# Minibinder mutations against a polysaccharide deacetylase

The target is a polysaccharide deacetylase from Alphaproteobacteria, possibly a single domain of it.

Target sequence: MTYPAFTLDGYAETIRGLTDRGYRVTGFQDAVPTERHLILRHDIDQSIPRARRMAEREAAEGWCATYFVLLRTEMYNPWSRQATEDLRAMRQLGHEIGLHLDASCYADAEAMEHGAEAECRALENIIEAPVSLISFHRPAKSLLGGDRRIAGRLHTYMDRFTRDMGYSSDSRGAWRHGHPWQHEAVLQSRALQLLTHSVWWVGSEPQEPHQRLADVLDEHVERLDRDLAINNDVWSGRST

Starting binder sequence: MTREQFEALDIQDDFVTLLWMKRKLDEGIDVPEVRARLIELRDYFKSRPPTIDSLVLIDIIEYILSQ

Here is the predicted structure of the unmutated complex.
């Protein structure tokens, strides 16, 4: 069997392959583990503009996904004017925005609880909407097992999303749990939490994961270069 | 697990795998095999230059093994 390439069209073909198998795209709160429900989850680790391009493709297909946003990252600023506009546009398309928490920023479970609440509230200000869901950029041992909420919110490692239904991921640009069309949960007609990262898919031609990251780096450098040019008349552009 | 497989893992997939291994231990399923696997993973990460991710994984694995 030939599987879709890691491109924007390949992403859409992959999800259509699941909906053709009777899956319905649902949110975290609506998914029923014993039903053919598909949670489309995206962690935004590097690029909000690329996430928006995937969100636009999903909306064109009639799908609503959940996008998780970091506040404590060096890769982007979600409170910048452009990032805020992009995240709000994604919500207008029908997508949900959640918090992507880096638990390694916090000394213990209590600090993480307080930090998660503070970060969720900040993200709510950014998107002018509730933040009801948390995923983890880096997890903590306190997340092992059960259905305990974090800062009063559902999170993506709860037993209901990792035990009671299937879980699959494209982390580091490859399917880590076999291809979704052949996933054990799909073969058993059970719900699936499908984690993808838009950075691997946004593009018209297949590219290796390293090249995808290099292209994102170039996009960030170009953005910063433009900002220097607008704000500093001593900037004469990058040389060589 | 091969070196290439270890290098391809990311923290989120590693954690879900650890969740599933802990569930097996809690249910008493394949306990010797699961414990041996956890030790292998821990020792692999300890053998590599430390990163924030590998230190997080080692801490979680050691917590599971201590249970």
């Amino acid at each position: 069997m030939t599987y879709p390439a890691f491109t924007l069209d390949g992403y859409a073909e992959t999800i259509r392959g699941l909906t053709d198998r009777g899956y319905r795209v649902t949110g975290f709160q609506d998914a029923v583990p014993t039903e053919r429900h598909l949670i489309l989850r995206h962690d935004i680790d590097q690029s909000i503009p690329r996430a928006r391009r995937m969100a636009e493709r999903e909306a064109a297909e009639g799908w609503c996904a959940t996008y998780f946003v970091l506040l404590r990252t060096e890769m982007y600023n979600p409170w910048s004017r452009q990032a805020t506009e992009d995240l709000r546009a994604m919500r207008q398309l029908g997508h949900e925005i959640g918090l992507h928490l880096d638990a390694s920023c916090y000394a213990d479970a209590e600090a993480m609880e307080h930090g998660a609440e503070a970060e969720c509230r900040a993200l709510e200000n950014i998107i002018e909407a509730p933040v009801s869901l948390i995923s983890f950029h880096r997890p903590a041992k306190s997340l092992l097992g059960g259905d305990r909420r974090i800062a009063g919110r559902l999170h993506t490692y709860m037993d209901r999303f990792t035990r009671d239904m299937g879980y699959s991921s494209d982390s580091r640009g490859a399917w880590r749990h076999g291809h979704p069309w052949q996933h054990e949960a799909v073969l058993q007609s059970r719900a699936l939490q499908l984690l993808t990262h838009s950075v691997w898919w946004v593009g018209s031609e297949p590219q290796e994961p390293h090249q995808r990251l290099a292209d994102v780096l170039d996009e960030h450098v170009e953005r910063l270069d433009r900002d220097l040019a607008i704000n500093n008349d001593v900037w004469s552009g990058r040389s060589t | 697990m091969t070196r290439e497989q270890f290098e391809a893992l990311d923290i989120q997939d590693d954690f879900v795998t650890l969740l599933w291994m802990k569930r097996k231990l809690d249910e008493g399923i394949d306990v010797p095999e699961v414990r041996a696997r956890l030790i292998e993973l821990r020792d692999y990460f300890k053998s590599r230059p430390p990163t924030i991710d590998s230190l997080v994984l080692i801490d979680i694995i050691e917590y599971i093994l201590s249970q």

All structures and binding effects described here are computed predictions, and none has been measured.

## The surface around target Pro139 and Leu144

Candidate 1 mutates binder alanine 8 to glutamate and phenylalanine 15 to valine, and the modelled interaction gets weaker. Position 8 keeps its backbone hydrogen bond to target Arg176. Val15 still meets target Pro139 and Tyr157 but cannot reach Leu143 and Leu144 as the ring did, which probably accounts for the loss.

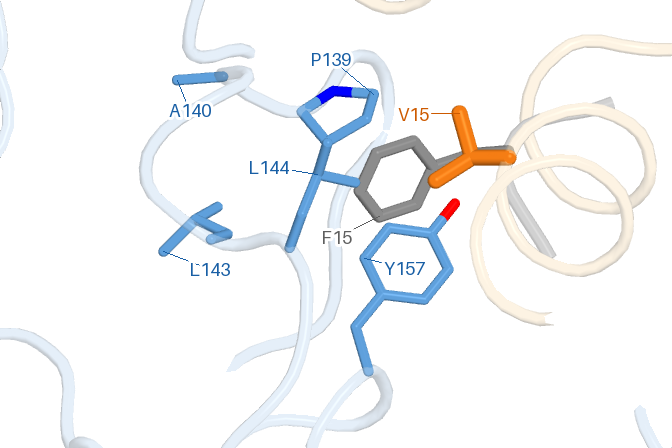
Phenylalanine 15 to valine near target Pro139, Leu143, Leu144 and Tyr157, with the old side chain gray, the new one orange and target residues blue. Dashes in these pictures mark polar contacts in a single prediction; the description keeps to bonds found in a majority of the models.

In candidate 2, leucine 19 to alanine and tyrosine 63 to phenylalanine leave the modelled interaction about level. Ala19 gives up packing against target Tyr157 and only grazes Leu144. Phe63 lies against target Lys141 and Leu144 as tyrosine did, so the hydroxyl seems dispensable. The starting design remains the baseline.

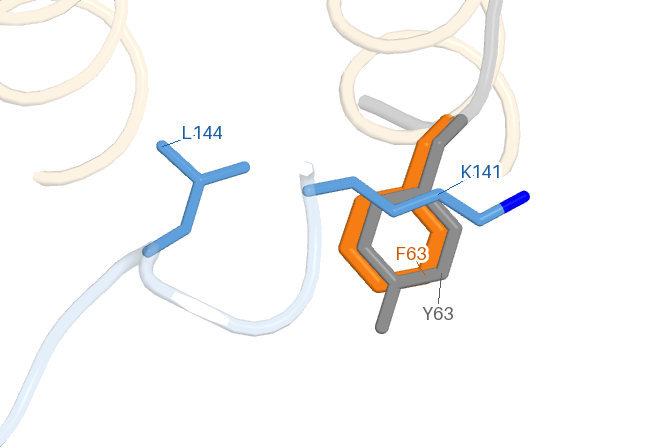
Tyrosine 63 to phenylalanine beside target Lys141 and Leu144.

Candidate 3 combines glutamine 12 to leucine, lysine 22 to arginine and isoleucine 60 to glutamate. The modelled interaction is far weaker, with no reliable placement of the binder. Gln12 had hydrogen-bonded to target Asp43 and His100, Ile60 had rested on target Ala140, Lys141 and Leu144, and Lys22 was marginal. Removing the polar bonds or charging a hydrophobic contact could each be responsible.

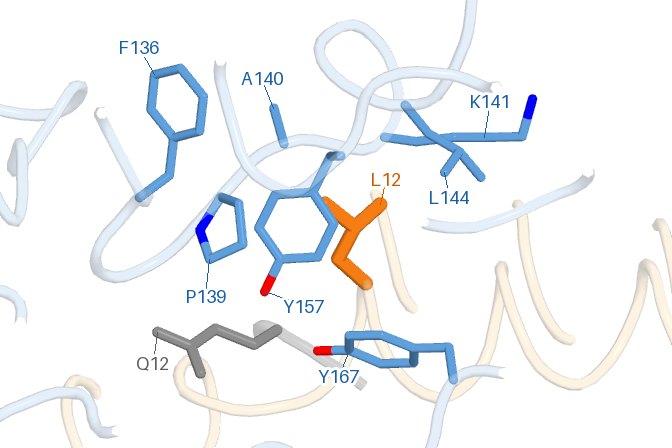
Glutamine 12 to leucine, with target Phe136, Pro139, Tyr157 and Tyr167 among the residues drawn.

## Binder helix 2 and its neighbours

With tryptophan 20 to histidine and aspartate 30 to asparagine, candidate 4 gives a stronger modelled interaction and becomes the baseline. Trp20 had packed against target Tyr167 and His177 and hydrogen-bonded to the Thr162 backbone, whereas His20 only brushes Thr162. Position 30 stays out of contact. Binder Leu9 now meets target Arg176, and binder Gln12 loses its bond to target Asp43 while gaining a backbone bond to Tyr157. The smaller ring may let the helix settle differently, but the contacts give no clear explanation.

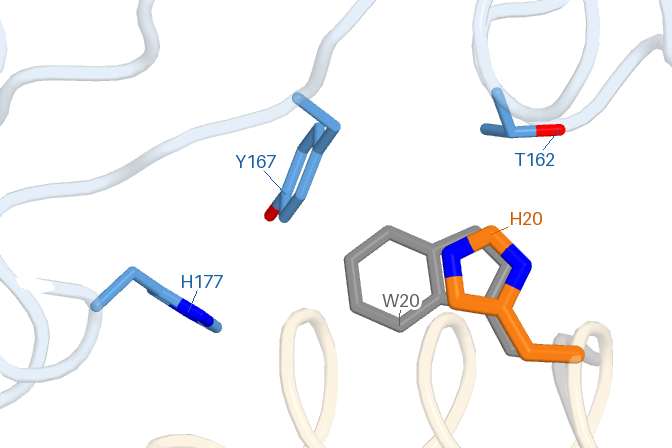
Tryptophan 20 to histidine near target Thr162, Tyr167 and His177.

Candidate 5 introduces glutamine 12 to glutamate, threonine 17 to glutamate and arginine 37 to leucine. The modelled interaction strengthens, and all three mutations join the baseline. Glu12 keeps the backbone bond to target Tyr157, packs against Leu195 and hydrogen-bonds to His197. Glu17 reaches target His177, which threonine did not, while position 37 makes no lasting contact. Carboxylates are good hydrogen-bond acceptors for histidine, and these bonds may outweigh the repulsion between Glu12 and nearby target Asp43 and Asp45.

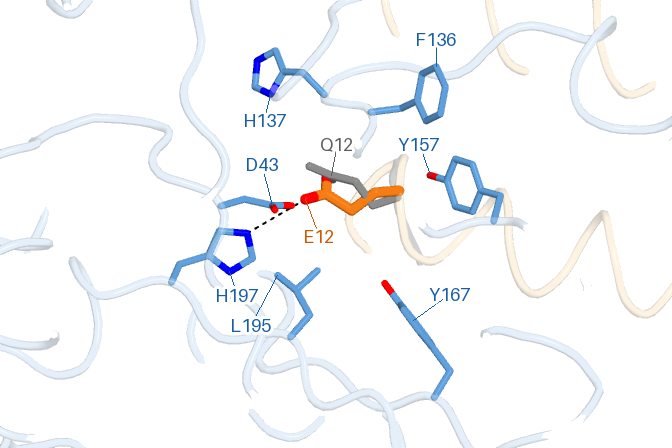
Glutamine 12 to glutamate near target Asp43, Tyr157, Leu195 and His197.

Phenylalanine 15 to glycine, leucine 19 to alanine and arginine 23 to tyrosine make up candidate 6, whose modelled interaction is much weaker and whose pose is uncertain. The mutations remove hydrophobic side chains from target Leu144 and Tyr157, along with the salt bridge from Arg23 to target Asp159. Since Ala19 was tolerated earlier, Gly15 is the stronger suspect: it offers no side chain and tends to destabilize helices.

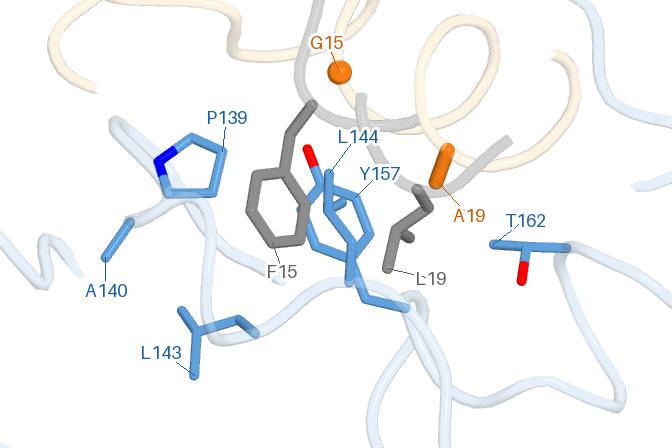
Phenylalanine 15 to glycine and leucine 19 to alanine near target Pro139, Leu143, Leu144 and Tyr157.

Candidate 7 carries arginine 23 to tryptophan, aspartate 53 to asparagine and tyrosine 63 to aspartate, with little change in the modelled interaction. Trp23 lies against target Thr162 and Arg163 but forfeits the Asp159 salt bridge. Asn53 holds target Arg138 by a hydrogen bond instead of a salt bridge, and Asp63 still contacts target Lys141 and Leu144. A new salt bridge from binder Glu27 to target Arg163 may offset the losses. The baseline is unchanged.

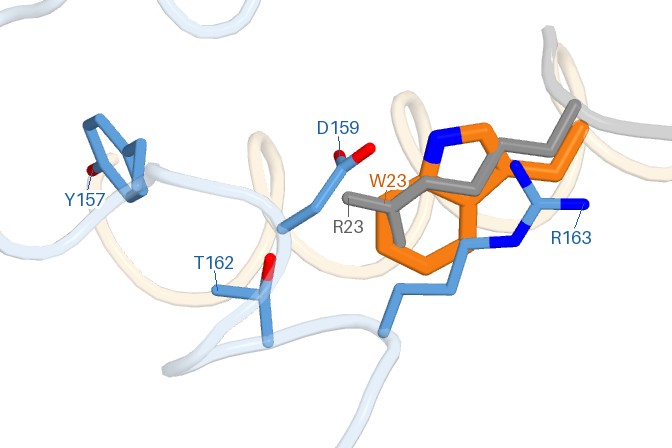
Arginine 23 to tryptophan beside target Asp159, Thr162 and Arg163.

## The target's Tyr167–Arg172 segment and Arg138

Aspartate 10 to glycine and isoleucine 11 to tyrosine, in candidate 8, weaken the modelled interaction sharply. Asp10 had formed a salt bridge with target Arg172 and hydrogen bonds with Ser171 and the Arg172 backbone; glycine scarcely reaches either residue. Tyr11 keeps target Pro139 and adds Arg138, so the lost acidic anchor is the likelier cause.

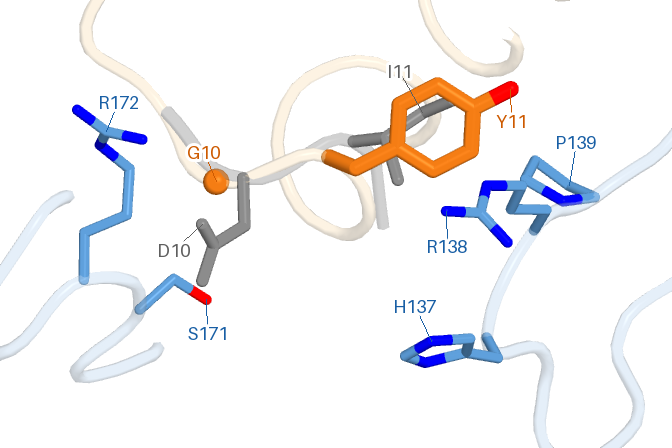
Aspartate 10 to glycine and isoleucine 11 to tyrosine near target Arg138, Pro139, Ser171 and Arg172.

Candidate 9 changes aspartate 13 to asparagine and valine 16 to aspartate, and the modelled interaction weakens. Asn13 preserves the hydrogen bonds to target Tyr167, Ser169 and Ser171. Asp16 keeps target Tyr167 but loses Tyr157 and Thr162, suggesting that a charge suits this aromatic surface poorly. The salt bridge from binder Asp10 also disappears.

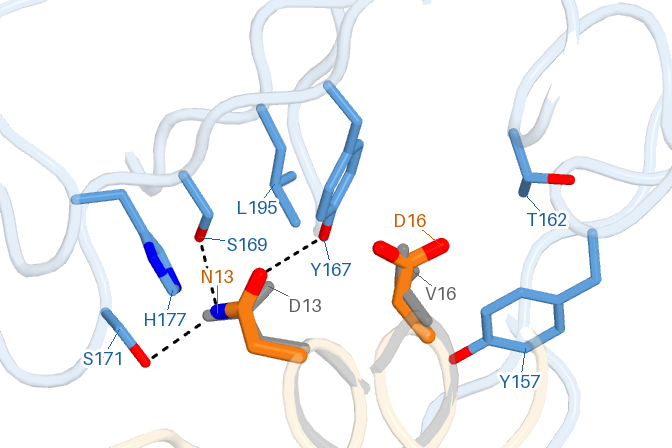
Aspartate 13 to asparagine and valine 16 to aspartate near target Tyr157, Tyr167, Ser169 and Ser171.

For candidate 10, aspartate 53 to lysine and tyrosine 63 to tryptophan, the modelled interaction is weaker. Trp63 retains the contacts with target Lys141 and Leu144, but Lys53 abandons target Arg138. Neutral asparagine was tolerated here, so repulsion between positive charges may matter more than the missing salt bridge.

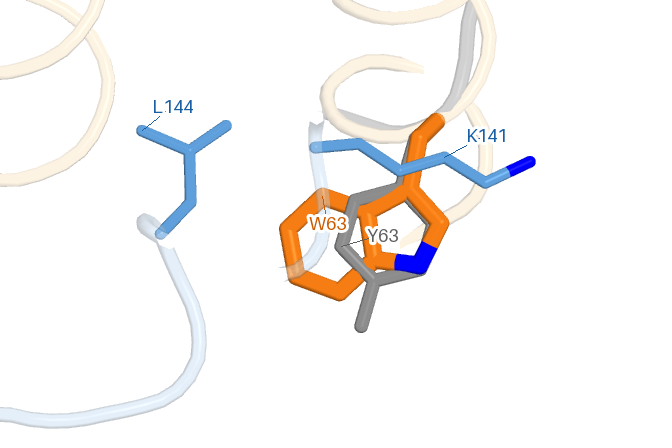
Tyrosine 63 to tryptophan beside target Lys141 and Leu144.

Candidate 11 mutates glutamate 7 to phenylalanine, leucine 9 to methionine and isoleucine 11 to lysine, greatly weakening the modelled interaction. The backbone bond to target Arg172 passes from position 7 to Met9, which leaves target Arg176 and His177. Lys11 shifts from target Pro139 to His137 and Arg138, and binder Asp10 loses its salt bridge. Removing an acid and adding a base plausibly suits this arginine-rich region badly.

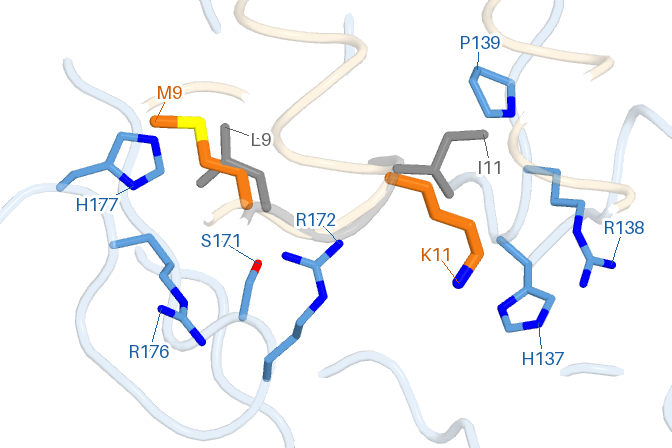
Leucine 9 to methionine and isoleucine 11 to lysine near target Arg138, Pro139, Arg172 and Arg176.

## The polar pocket and the adjoining hydrophobic surface

The mutations in candidate 12 are glutamate 12 to arginine and aspartate 59 to asparagine. The modelled interaction gets weaker and the binder shifts. Arg12 finds no steady partner despite target Asp43 and Asp45, and the contacts with Tyr157, Leu195 and His197 are lost. Asn59 drops the salt bridge to target Lys141. Either change could contribute, though arginine may simply be too long for the pocket.

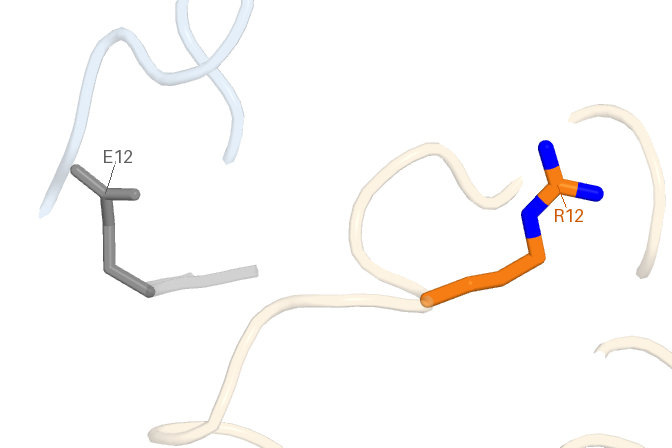
Glutamate 12 to arginine, with the old binder laid onto the new pose and no target residue close enough to draw.

Candidate 13 pairs aspartate 10 to serine with isoleucine 64 to histidine, and the modelled interaction weakens so much that no dependable pose emerges. Serine cannot form the salt bridge to target Arg172, and histidine is a more polar partner for target Leu144. The result echoes that for Gly10, although position 64 may share the blame.

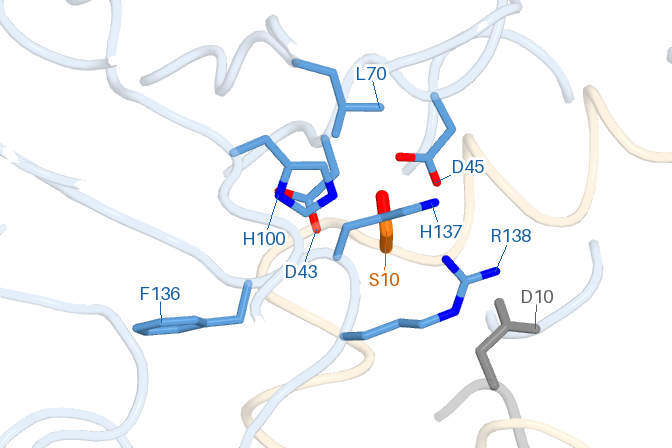
Aspartate 10 to serine, with the variant laid onto the earlier design's pose and target Asp43, Asp45, His137 and Arg138 among the residues drawn.

Phenylalanine 15 to glycine and histidine 20 to tryptophan give candidate 14 a far weaker modelled interaction. Trp20 regains its contacts with target Thr162, Tyr167 and His177, but Gly15 offers only a backbone bond to target Tyr157. The vacated hydrophobic surface is probably the main cost, though restoring tryptophan may add to it.

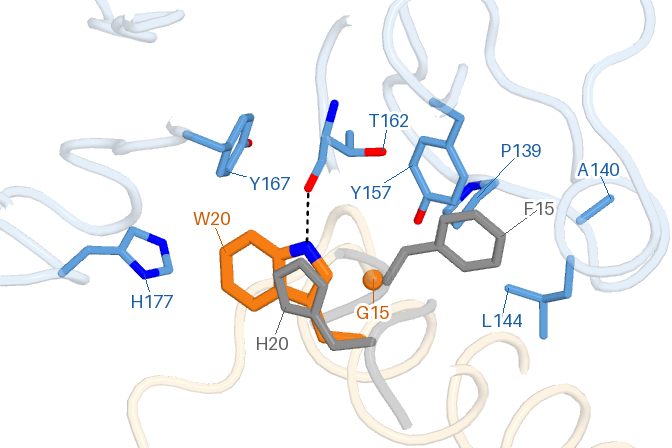
Phenylalanine 15 to glycine and histidine 20 to tryptophan near target Pro139, Tyr157, Tyr167 and His177.

Candidate 15 brings alanine 8 to tyrosine, aspartate 13 to valine and valine 16 to asparagine. Here the modelled interaction falls steeply. Tyr8 loses the faint contacts of alanine, Val13 cannot hydrogen-bond to target Tyr167, Ser169 and Ser171, and Asn16 retains only target Tyr167. Positions 13 and 16 appear to have their polarities reversed relative to the surfaces they face.

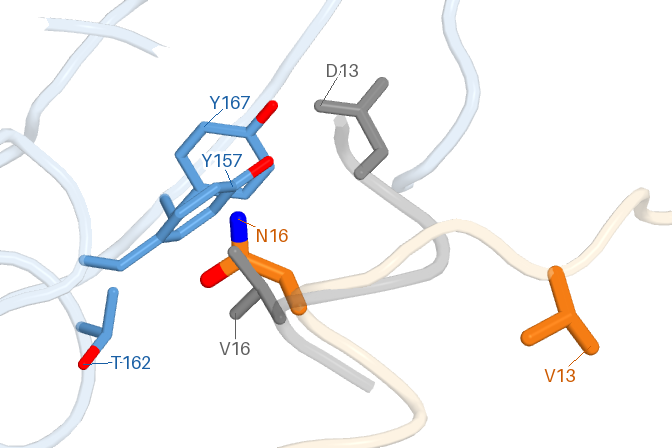
Aspartate 13 to valine and valine 16 to asparagine near target Tyr157, Thr162 and Tyr167, with the old binder laid onto the new pose.

In candidate 16, phenylalanine 15 to aspartate, leucine 19 to phenylalanine and arginine 23 to histidine yield a much weaker modelled interaction and an unresolved pose. A carboxylate against target Pro139, Leu143 and Leu144 would be costly to bury. Extra bulk at position 19 and loss of the bridge to target Asp159 may compound this.

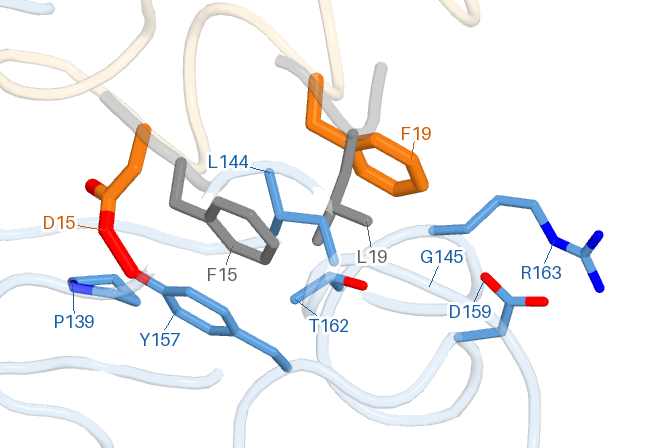
Phenylalanine 15 to aspartate and leucine 19 to phenylalanine near target Pro139, Leu144 and Tyr157.

Candidate 17, phenylalanine 15 to serine with isoleucine 64 to valine, makes the modelled interaction far weaker, and the binder cannot be placed with confidence. Both original side chains touched target Leu144. Valine is a conservative replacement, so the small, polar serine is the more probable cause.

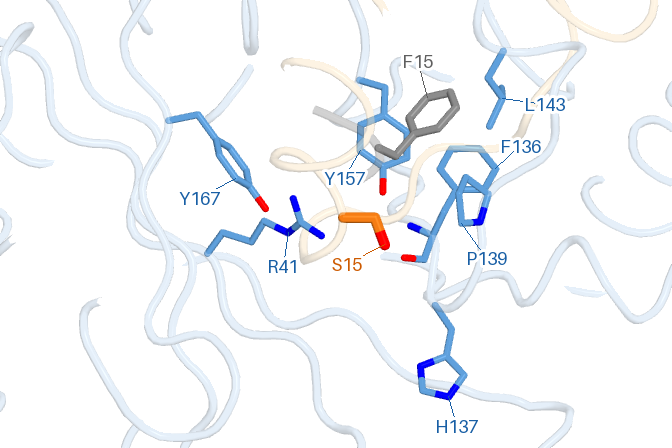
Phenylalanine 15 to serine, with the variant laid onto the earlier design's pose and target Pro139, Leu143 and Tyr157 among the residues drawn.

With phenylalanine 15 to methionine and valine 56 to isoleucine in candidate 18, the modelled interaction holds roughly steady, and the baseline stands. Met15 covers target Pro139, Leu143, Leu144 and Tyr157 just as the ring did. Ile56 keeps target Pro139 and adds Arg138. Position 15 thus seems to need hydrophobic reach more than aromaticity.

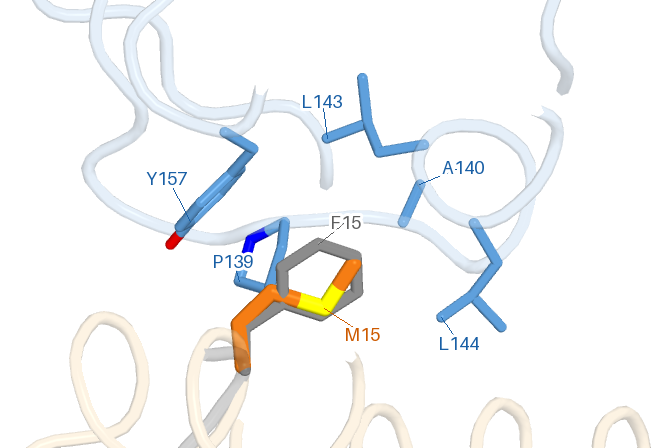
Phenylalanine 15 to methionine near target Pro139, Leu143, Leu144 and Tyr157.

## The interface as a whole

The best design is candidate 5, carrying Glu12, Glu17, His20, Asn30 and Leu37. Its modelled interaction is far stronger than that of the starting design, and its interface is predicted with confidence.

Final binder sequence: MTREQFEALDIEDDFVELLHMKRKLDEGINVPEVRALLIELRDYFKSRPPTIDSLVLIDIIEYILSQ

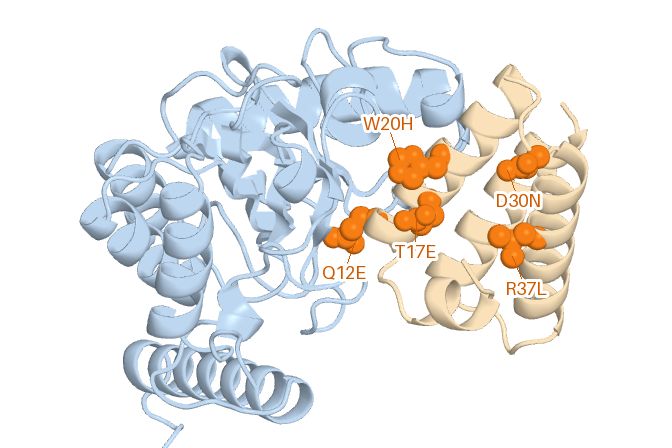
The final complex, with the target pale blue, the binder pale orange and side chains that differ from the start as orange spheres.

Because every candidate combines mutations, preferences at single positions are inferences. The predictions favor a large hydrophobic side chain, phenylalanine or methionine, at binder position 15, against target Pro139, Leu143, Leu144 and Tyr157. Nonpolar residues at binder positions 11, 16, 56, 60 and 64 extend that contact.

Alongside it, they favor binder Asp10 for target Arg172, a hydrogen-bonding residue at position 13 for target Tyr167, Ser169 and Ser171, and binder Glu12 and Glu17 for target His197 and His177. Histidine appears preferable to tryptophan at binder position 20, while positions 19, 23 and 63 tolerate some variation.

The changes to avoid in the binder, by these predictions, are small or polar residues at 15, polar residues at 16, loss of the acid at 10, nonpolar residues at 12 or 13, and positive charge at 11, 12 or 53.